Client: My target is signal peptidase I from Actinomycetes: MPHDDAPTAPHSAPTHADKPAAAAHAGEPLDAAAHVGRPVPDATVYVGKADLDAPGEQGWLLGHFRPPDDPRHSTDVEIKWGRHPKGDRRAQWVTGEERTALLILISGRFHVELPDRTVVLTEPGDYVVWGKGVDHSWLAEQESVVLTVRWPSVAGYKVPPPE

My starting design is an 84-residue minibinder: MKIKNKKYQKDFKKLKKTLKKINGDKPYELYYDVSIGGLALDFDDSITEKEKEKSYKALRKFNKKWFPHGAFSSEQMENLEEED

Backbone model:
Amino acid sequence: MPHDDAPTAPHSAPTHADKPAAAAHAGEPLDAAAHVGRPVPDATVYVGKADLDAPGEQGWLLGHFRPPDDPRHSTDVEIKWGRHPKGDRRAQWVTGEERTALLILISGRFHVELPDRTVVLTEPGDYVVWGKGVDHSWLAEQESVVLTVRWPSVAGYKVPPPE
Amino acid sequence: MKIKNKKYQKDFKKLKKTLKKINGDKPYELYYDVSIGGLALDFDDSITEKEKEKSYKALRKFNKKWFPHGAFSSEQMENLEEED
């Protein structure tokens, strides 16, 4: 194909264009389709693929453990992409957790085990939230991918390495 | 905290030797970070960015093999406790 220039019209002014914004303007999304903006500097935006980024980081995509100048650094929230083979389960229940967590199923069939019940997530988008102090565990009944969001994101205990 | 898996023990000793080769006598701490579920490093200021990069590369390879889920999953625990 020759060098391009031809055909596709550039993005024209879309239906959301140019309305003056007031703070907290109701009724329309902020400027996503109509916005004419400058490119964002690379250092302020990260674009990645979770299945490439997560395995080297124990599933973690974002949190306090990223360098402070990384767009994926946050002390407000940490996010984990968990790919679990069939039959995988947590070896021990989590106890004493002081953070709130959301776990959402991306694919597969995944159990979140709670003190009084087991929640079985079966369709993409099924999720569970548990608050501070709720003991829990999990089981991947099938190969499963789950996204966990936990907050706040704070450094954990340092302990001697298993050896 | 003793690991029975001899392959783990060998890999862990190799990791420590690799880190020593990269960083020499410069101080660093190798620890398990309970929050992320894997091994982590804390470097003295004398360690260069190139040495840190090499050290992190070795560490990520080890963690990917032995702590892939960021927690002691049953598969992970079986791997650590299964020894010939």
């Amino acid at each position: 194909m020759p060098h391009d220039d031809a055909p596709t019209a550039p993005h024209s002014a879309p239906t959301h264009a140019d309305k003056p914004a007031a703070a907290a303007h109701a009724g329309e999304p902020l400027d996503a389709a109509a916005h004419v903006g400058r490119p964002v500097p690379d250092a302020t935006v990260y674009v990645g693929k979770a299945d490439l980024d997560a395995p080297g980081e124990q599933g973690w995509l974002l949190g306090h453990f990223r360098p402070p100048d990384d767009p994926r650094h946050s002390t407000d929230v940490e996010i984990k992409w968990g790919r679990h083979p069939k039959g995988d389960r947590r070896a021990q229940w989590v106890t004493g957790e002081e953070r709130t967590a959301l776990l959402i199923l991306i694919s597969g069939r995944f159990h979140v085990e709670l003190p009084d019940r087991t929640v079985v997530l079966t369709e993409p988008g099924d999720y569970v939230v548990w608050g501070k102090g709720v003991d829990h565990s999990w089981l991947a009944e099938q190969e499963s991918v789950v996204l966990t969001v936990r907050w706040p994101s704070v450094a954990g205990y340092k302990v001697p390495p298993p050896e | 905290m003793k690991i029975k898996n001899k392959k783990y023990q060998k890999d862990f000793k190799k990791l420590k030797k690799t880190l020593k080769k990269i960083n020499g006598d410069k101080p660093y701490e190798l620890y398990y970070d309970v929050s992320i579920g894997g091994l982590a490093l804390d470097f003295d200021d004398s360690i260069t960015e190139k040495e840190k990069e090499k050290s992190y590369k070795a560490l990520r390879k080890f963690n990917k093999k032995w702590f892939p889920h960021g927690a002691f999953s049953s598969e992970q625990m079986e791997n650590l406790e299964e020894e010939d």

What does the site look like?

Consultant: The binder's first strand and the following loop pair with the target's proline-rich tail, Tyr157 to Glu163. Its second helix meets target Glu57 and Gln58, and its third lies by Arg89 and Ala91. All structures and binding changes here come from computation, not measurement.

Client: Tighter or looser binding after Q9E?

Consultant: Neither, really, as predicted. Gln9, in the binder's first helix, has no steady target contact, and Glu9 only grazes target Glu163. Binder Tyr8 and Lys64 gain packing without evident benefit. The starting design remains the running best, and only improvements carry forward.

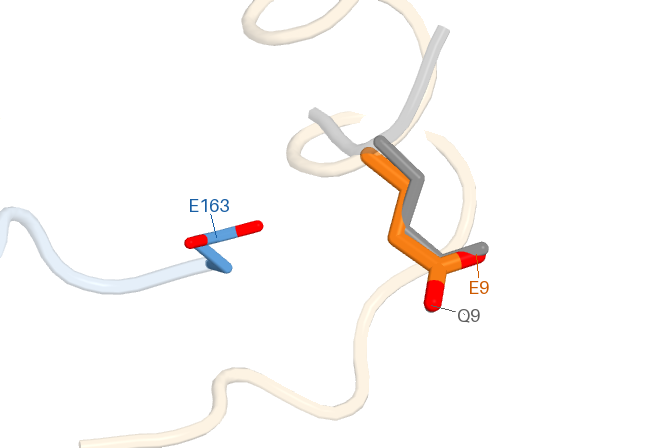
Q9E near target Glu163, with the old side chain gray, the new one orange and the target blue. The close-ups each come from a single predicted structure, whose polar contacts are dashed; a bond that most other predictions lack is treated as absent in the text.

Client: Could you check whether Y8R, V34A and E75F give the target a stronger partner?

Consultant: No, a far weaker one is predicted. Binder Tyr8 originally holds target Pro162, Val34 lies against target Tyr157 and Val159, and Glu75 has no steady contact. Lost tail packing is plausible, but the mutant cannot be placed reliably.

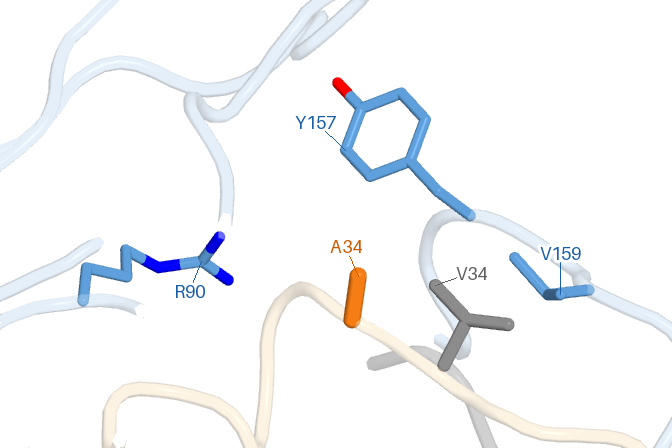
V34A with target Tyr157 and Val159.

Client: Do Y31Q, Y32R and S73D sacrifice binding strength?

Consultant: Yes, predicted strength falls. The binder's first-strand tyrosines rest against target Lys158, Val159 and Pro162, while its Ser73 brushes Asp88. Lost ring packing or repulsion between acids could matter, though the new arrangement is uncertain.

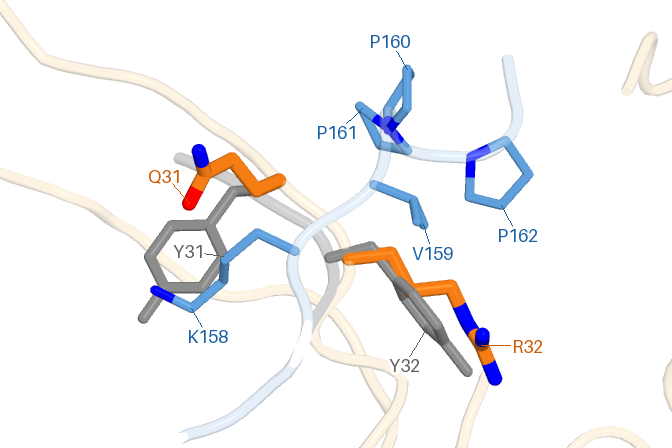
Y32R and Y31Q with target Lys158 to Pro162.

Client: Compare the I3K, D33I, K64Y mutant with the running best: which binds more tightly?

Consultant: The running best, by a wide predicted margin. Binder Ile3 originally nestles against target Pro162 and Glu163, while binder Asp33 and Lys64 make only glancing contacts. With no dependable mutant structure, the blame cannot be divided.

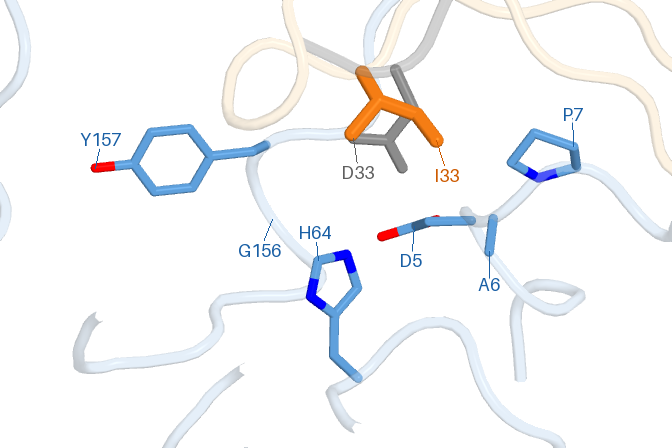
D33I with target Gly156 and Tyr157.

Client: Tighter or looser after K2E, F67R and E75R?

Consultant: Much looser, the model says. Of these binder residues, only loop residue Phe67 has a substantial contact, with target Pro162. Aromatic rings suit proline, so arginine may be a poor substitute, though its position is unresolved.

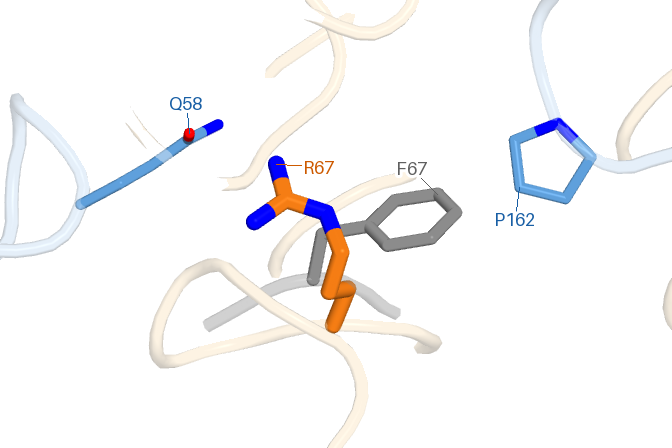
F67R with target Gln58 and Pro162.

Client: Would E29Y, S35N and F72L make a stronger partner?

Consultant: No, a weaker one is expected. Binder Glu29 gives up the charge that pairs with target Lys158. Binder Ser35 originally hydrogen-bonds to target Arg150 and Val154, and Phe72 skims target Ala91. What replaces these contacts is unclear.

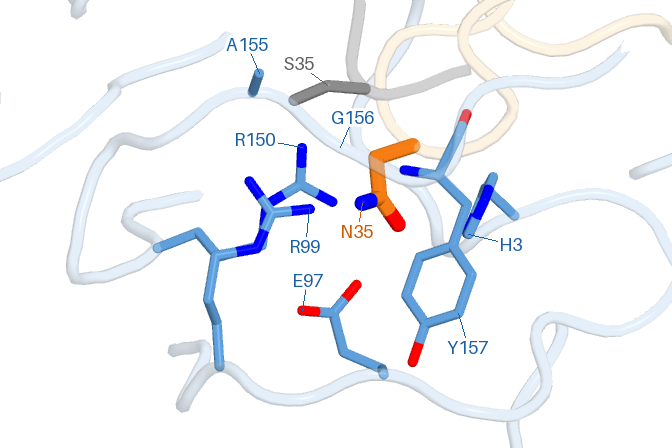
S35N with target Arg99 and Arg150.

Client: Do Y8K, Y32M and S35Q cost binding strength?

Consultant: Yes, a great deal in the prediction, and no trustworthy pose emerges. The binder loses two rings that lie against target Pro162, and its loop residue 35 grows longer. Either change might disturb its hold on the tail.

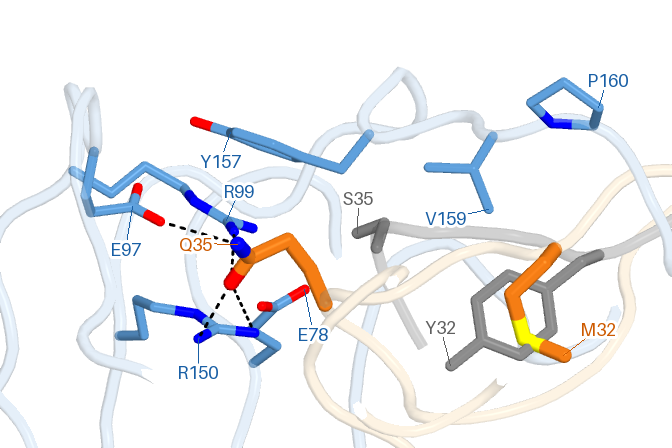
S35Q and Y32M with target Arg150, Tyr157 and Val159.

Client: Which binds more tightly, the Y8F, Y32M, V34A mutant or the running best?

Consultant: The running best is predicted to, by far. Binder Phe8 keeps the ring but lacks a hydroxyl to bond with target Pro162's backbone, and Met32 and Ala34 may cover target Val159 less well. That is inference, since the mutant's placement is doubtful.

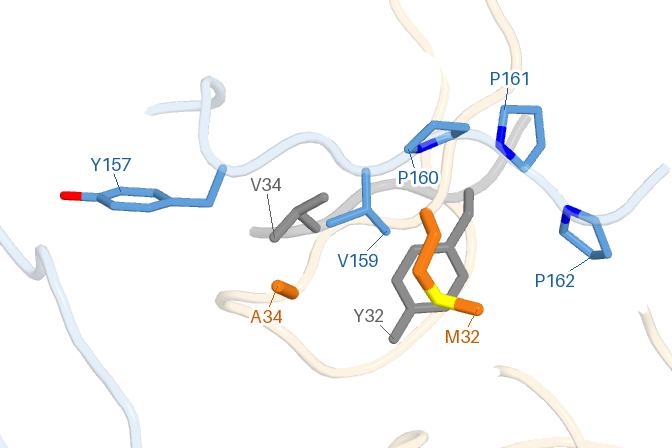
Y32M and V34A with target Tyr157, Val159 and Pro162.

Client: Tighter or looser after R60I, E75D and M77F?

Consultant: Looser, by prediction. Isoleucine cannot keep the salt bridge from Arg60, in the binder's second helix, to target Glu57. Binder Met77, which touches target Ala91, also becomes bulkier. The new contacts cannot be read confidently.

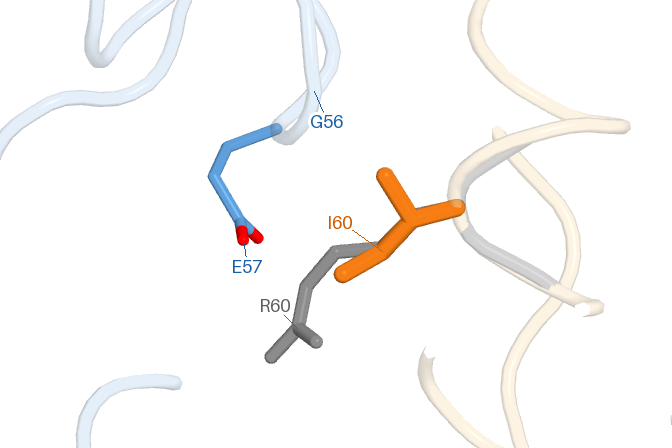
R60I laid onto the earlier design's pose, with target Gly56 and Glu57.

Client: Does S73P give the target a stronger partner?

Consultant: No, a weaker one in the model. Binder Ser73 only brushes target Asp88, Arg89 and Ala91, so contacts explain little. Proline might constrain the loop before the third helix unfavorably, but the pose is uncertain.

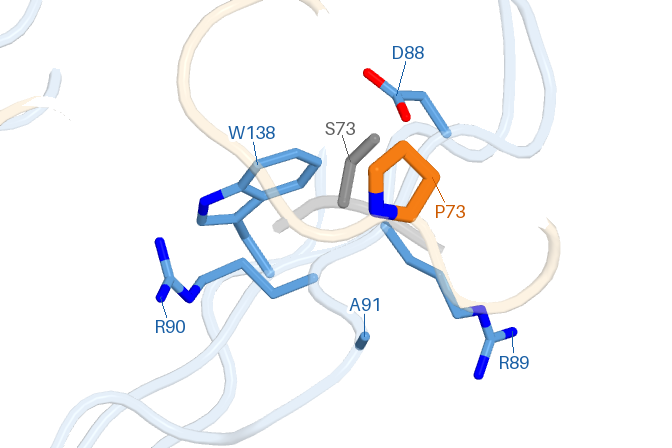
S73P with target Asp88 to Ala91.

Client: Is strength sacrificed with Y8V, E29Y and N63Q?

Consultant: Yes, the predicted loss is large. The binder gives up a ring against target Pro162 and a charge beside Lys158, and lengthens the side chain meeting Gln58. Any could contribute, and no reliable structure settles it.

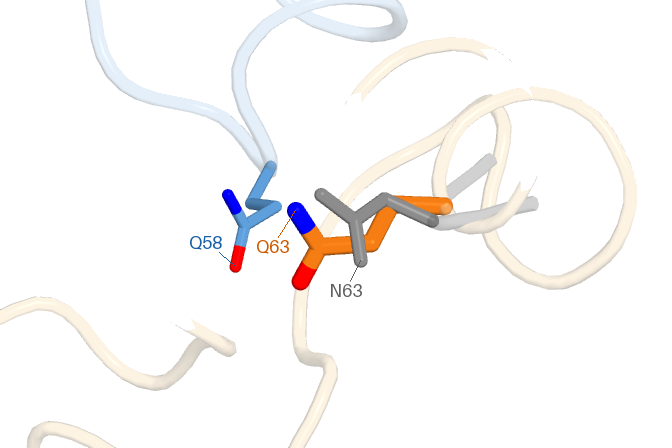
N63Q with target Gln58.

Client: Compare F12K, V34I and S35D with the running best: which holds more tightly?

Consultant: The running best, by a large computed margin. Phe12, in the binder's first helix, leans on target Pro161 and Glu163, and lysine may fill that space poorly. The binder's loop substitutions could also interfere, as the new geometry is undetermined.

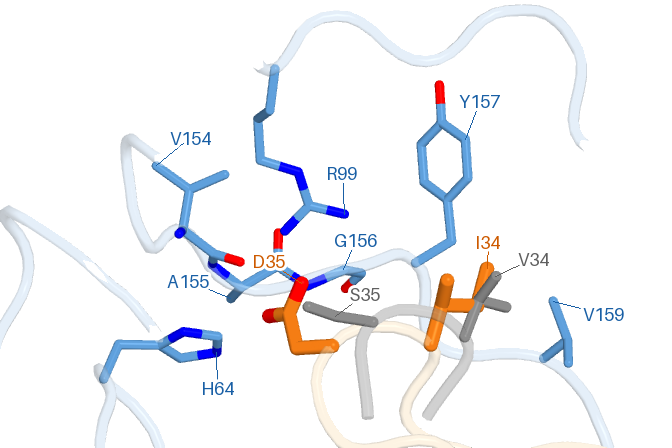
S35D and V34I laid onto the earlier design's pose, with target Val154, Tyr157 and Val159.

Client: Tighter or looser after Y32L, V34T and I36R?

Consultant: Tighter, the model predicts. Binder Leu32 preserves tyrosine's backbone bond to target Val159 and its packing with Val159 and Pro162, so a ring seems unnecessary there. Binder Thr34 keeps valine's branched shape and backbone pairing, while its hydroxyl adds a bond to target Tyr157's backbone. Binder Arg36 touches target Phe65 as isoleucine does, but also lies against Trp60 and forms a salt bridge with Glu57. The added polar contacts probably help, though none is isolated. All three substitutions join the running best.

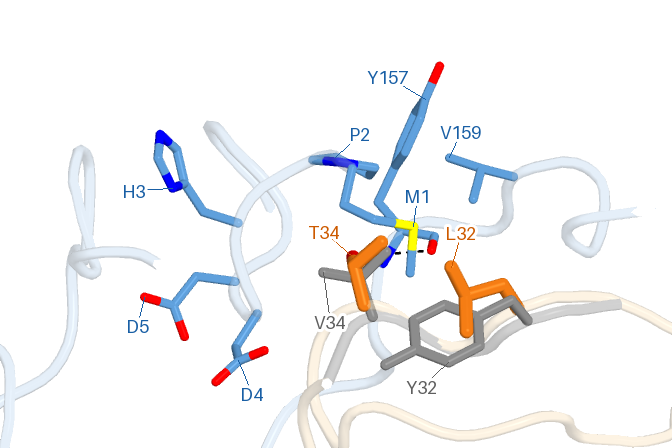
Y32L and V34T with target Tyr157 and Val159.

Client: Could you check whether D33L makes a stronger partner than that?

Consultant: No, a far weaker one is predicted. Binder Asp33 only grazes target Gly156 and Tyr157. Leu33 settles against Gly156, and binder Ser35 gains a bond to that glycine's backbone, so the contacts do not explain the loss.

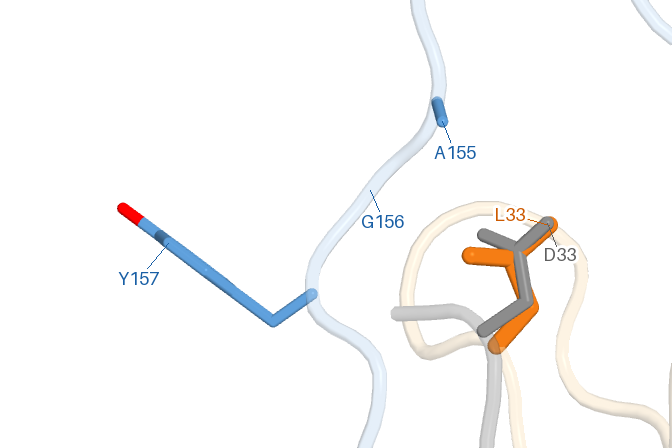
D33L with target Ala155, Gly156 and Tyr157.

Client: Does Y8I sacrifice binding strength?

Consultant: Yes, modelled strength drops. Binder Tyr8 both hydrogen-bonds to and rests on target Pro162, whereas Ile8 finds no steady contact. The binder shifts, and although its Ser35 gains packing with target Tyr157, its Ile3 and Lys16 lose Glu163 and its Phe12 loses Pro161. Tyrosine's reach appears to anchor the tail's end.

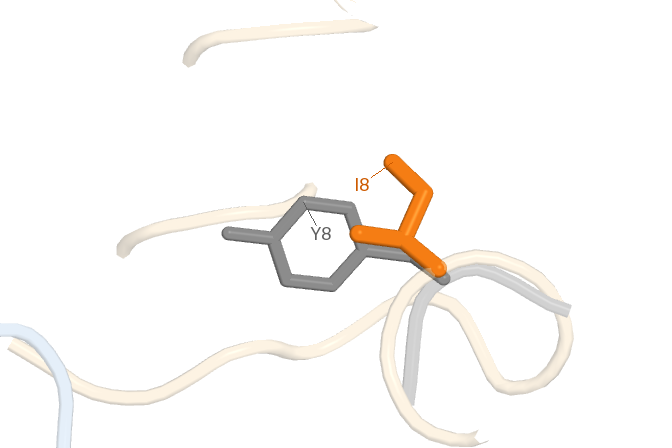
Y8I, with the old binder laid onto the new pose and no target residue near enough to draw.

Client: Which binds more tightly, the D33F, S35A, F67L mutant or the running best?

Consultant: The running best, by far, in the prediction. Binder Ser35 loses the hydroxyl that now bonds to target Arg99, Phe67 loses its ring against target Pro162, and position 33 again turns hydrophobic. Each is suspect, with no firm pose to judge from.

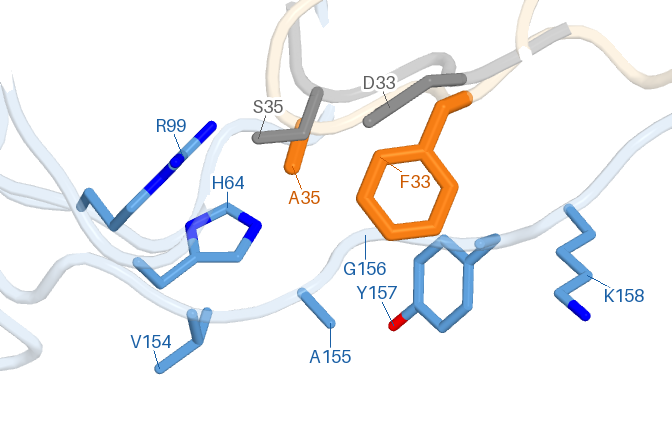
S35A and D33F with target Arg99, Gly156 and Tyr157.

Client: Tighter or looser after E75K?

Consultant: Much tighter, as computed. Glu75, in the binder's third helix, has no steady contact. Lys75 lies along target Pro85, Gly87 and Asp88, and its backbone hydrogen-bonds to Asp88. Binder Asp42 and Pro68 also gain packing with target Lys158 and Pro55, respectively. A long, positive side chain probably suits Asp88's surroundings better than an acid does. The earlier E75R comes with other substitutions that could mask such a benefit. E75K carries forward.

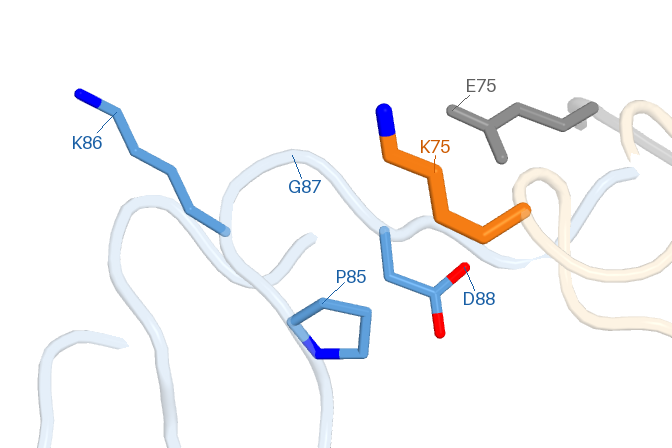
E75K with target Pro85 to Asp88.

Client: Do H69N, M77L and E81Q give the target a stronger partner?

Consultant: Yes, a stronger one is predicted, and all three are kept. Binder loop residue Asn69 retains histidine's bond to target Arg83's backbone and trades packing against Pro85 for a hydrogen bond to His84. Binder residue 77 still only skims target Ala91, and residue 81 still lacks steady contact. Asn69 has the visible change, but its effect is not isolated.

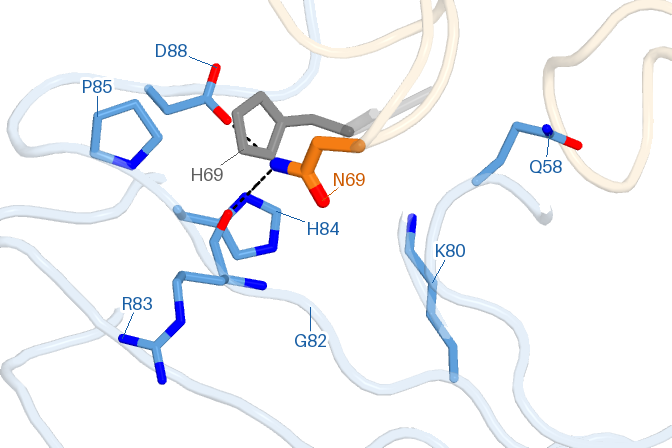
H69N with target Arg83, His84 and Pro85.

Client: Which design is best overall?

Consultant: The one carrying Y32L, V34T, I36R, H69N, E75K, M77L and E81Q. It is predicted to bind far more tightly than the start, with a confidently modelled interface: MKIKNKKYQKDFKKLKKTLKKINGDKPYELYLDTSRGGLALDFDDSITEKEKEKSYKALRKFNKKWFPNGAFSSKQLENLQEED

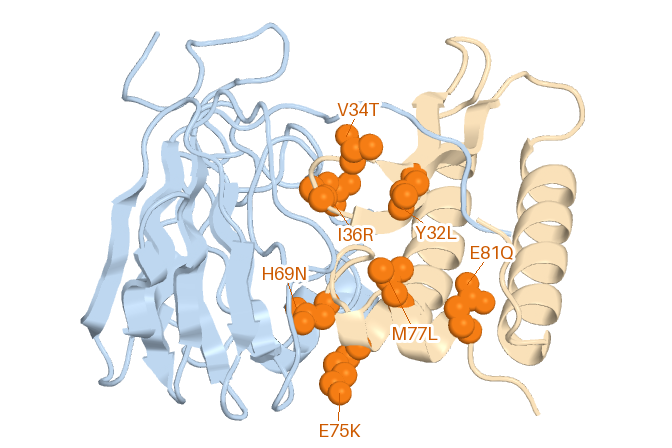
The final complex, with the target pale blue, the binder pale orange and side chains that differ from the start as orange spheres.

Client: What does this target want from a binder?

Consultant: The predictions favor a firm hold on its tail. Binder positions 32 and 34 pair with the backbone of target Val159 and Tyr157, where leucine and threonine fit. Binder Tyr8 anchors target Pro162, with nonpolar support around the prolines from Ile3, Phe12 and Leu39. Binder Lys16 complements target Glu163, while binder Glu29 and Asp42 complement Lys158.

Elsewhere, they favor lysine at binder position 75 beside target Asp88, the clearest single gain. The best combination also has Arg36 spanning target Glu57, Trp60 and Phe65, and small hydrogen-bonding side chains at binder positions 35, 69, 73 and 74.

They disfavor isoleucine at binder position 8, leucine at 33 and proline at 73. Replacing binder Phe12, Glu29, Ser35 or Phe67 also looks risky, although that evidence comes only from combined substitutions.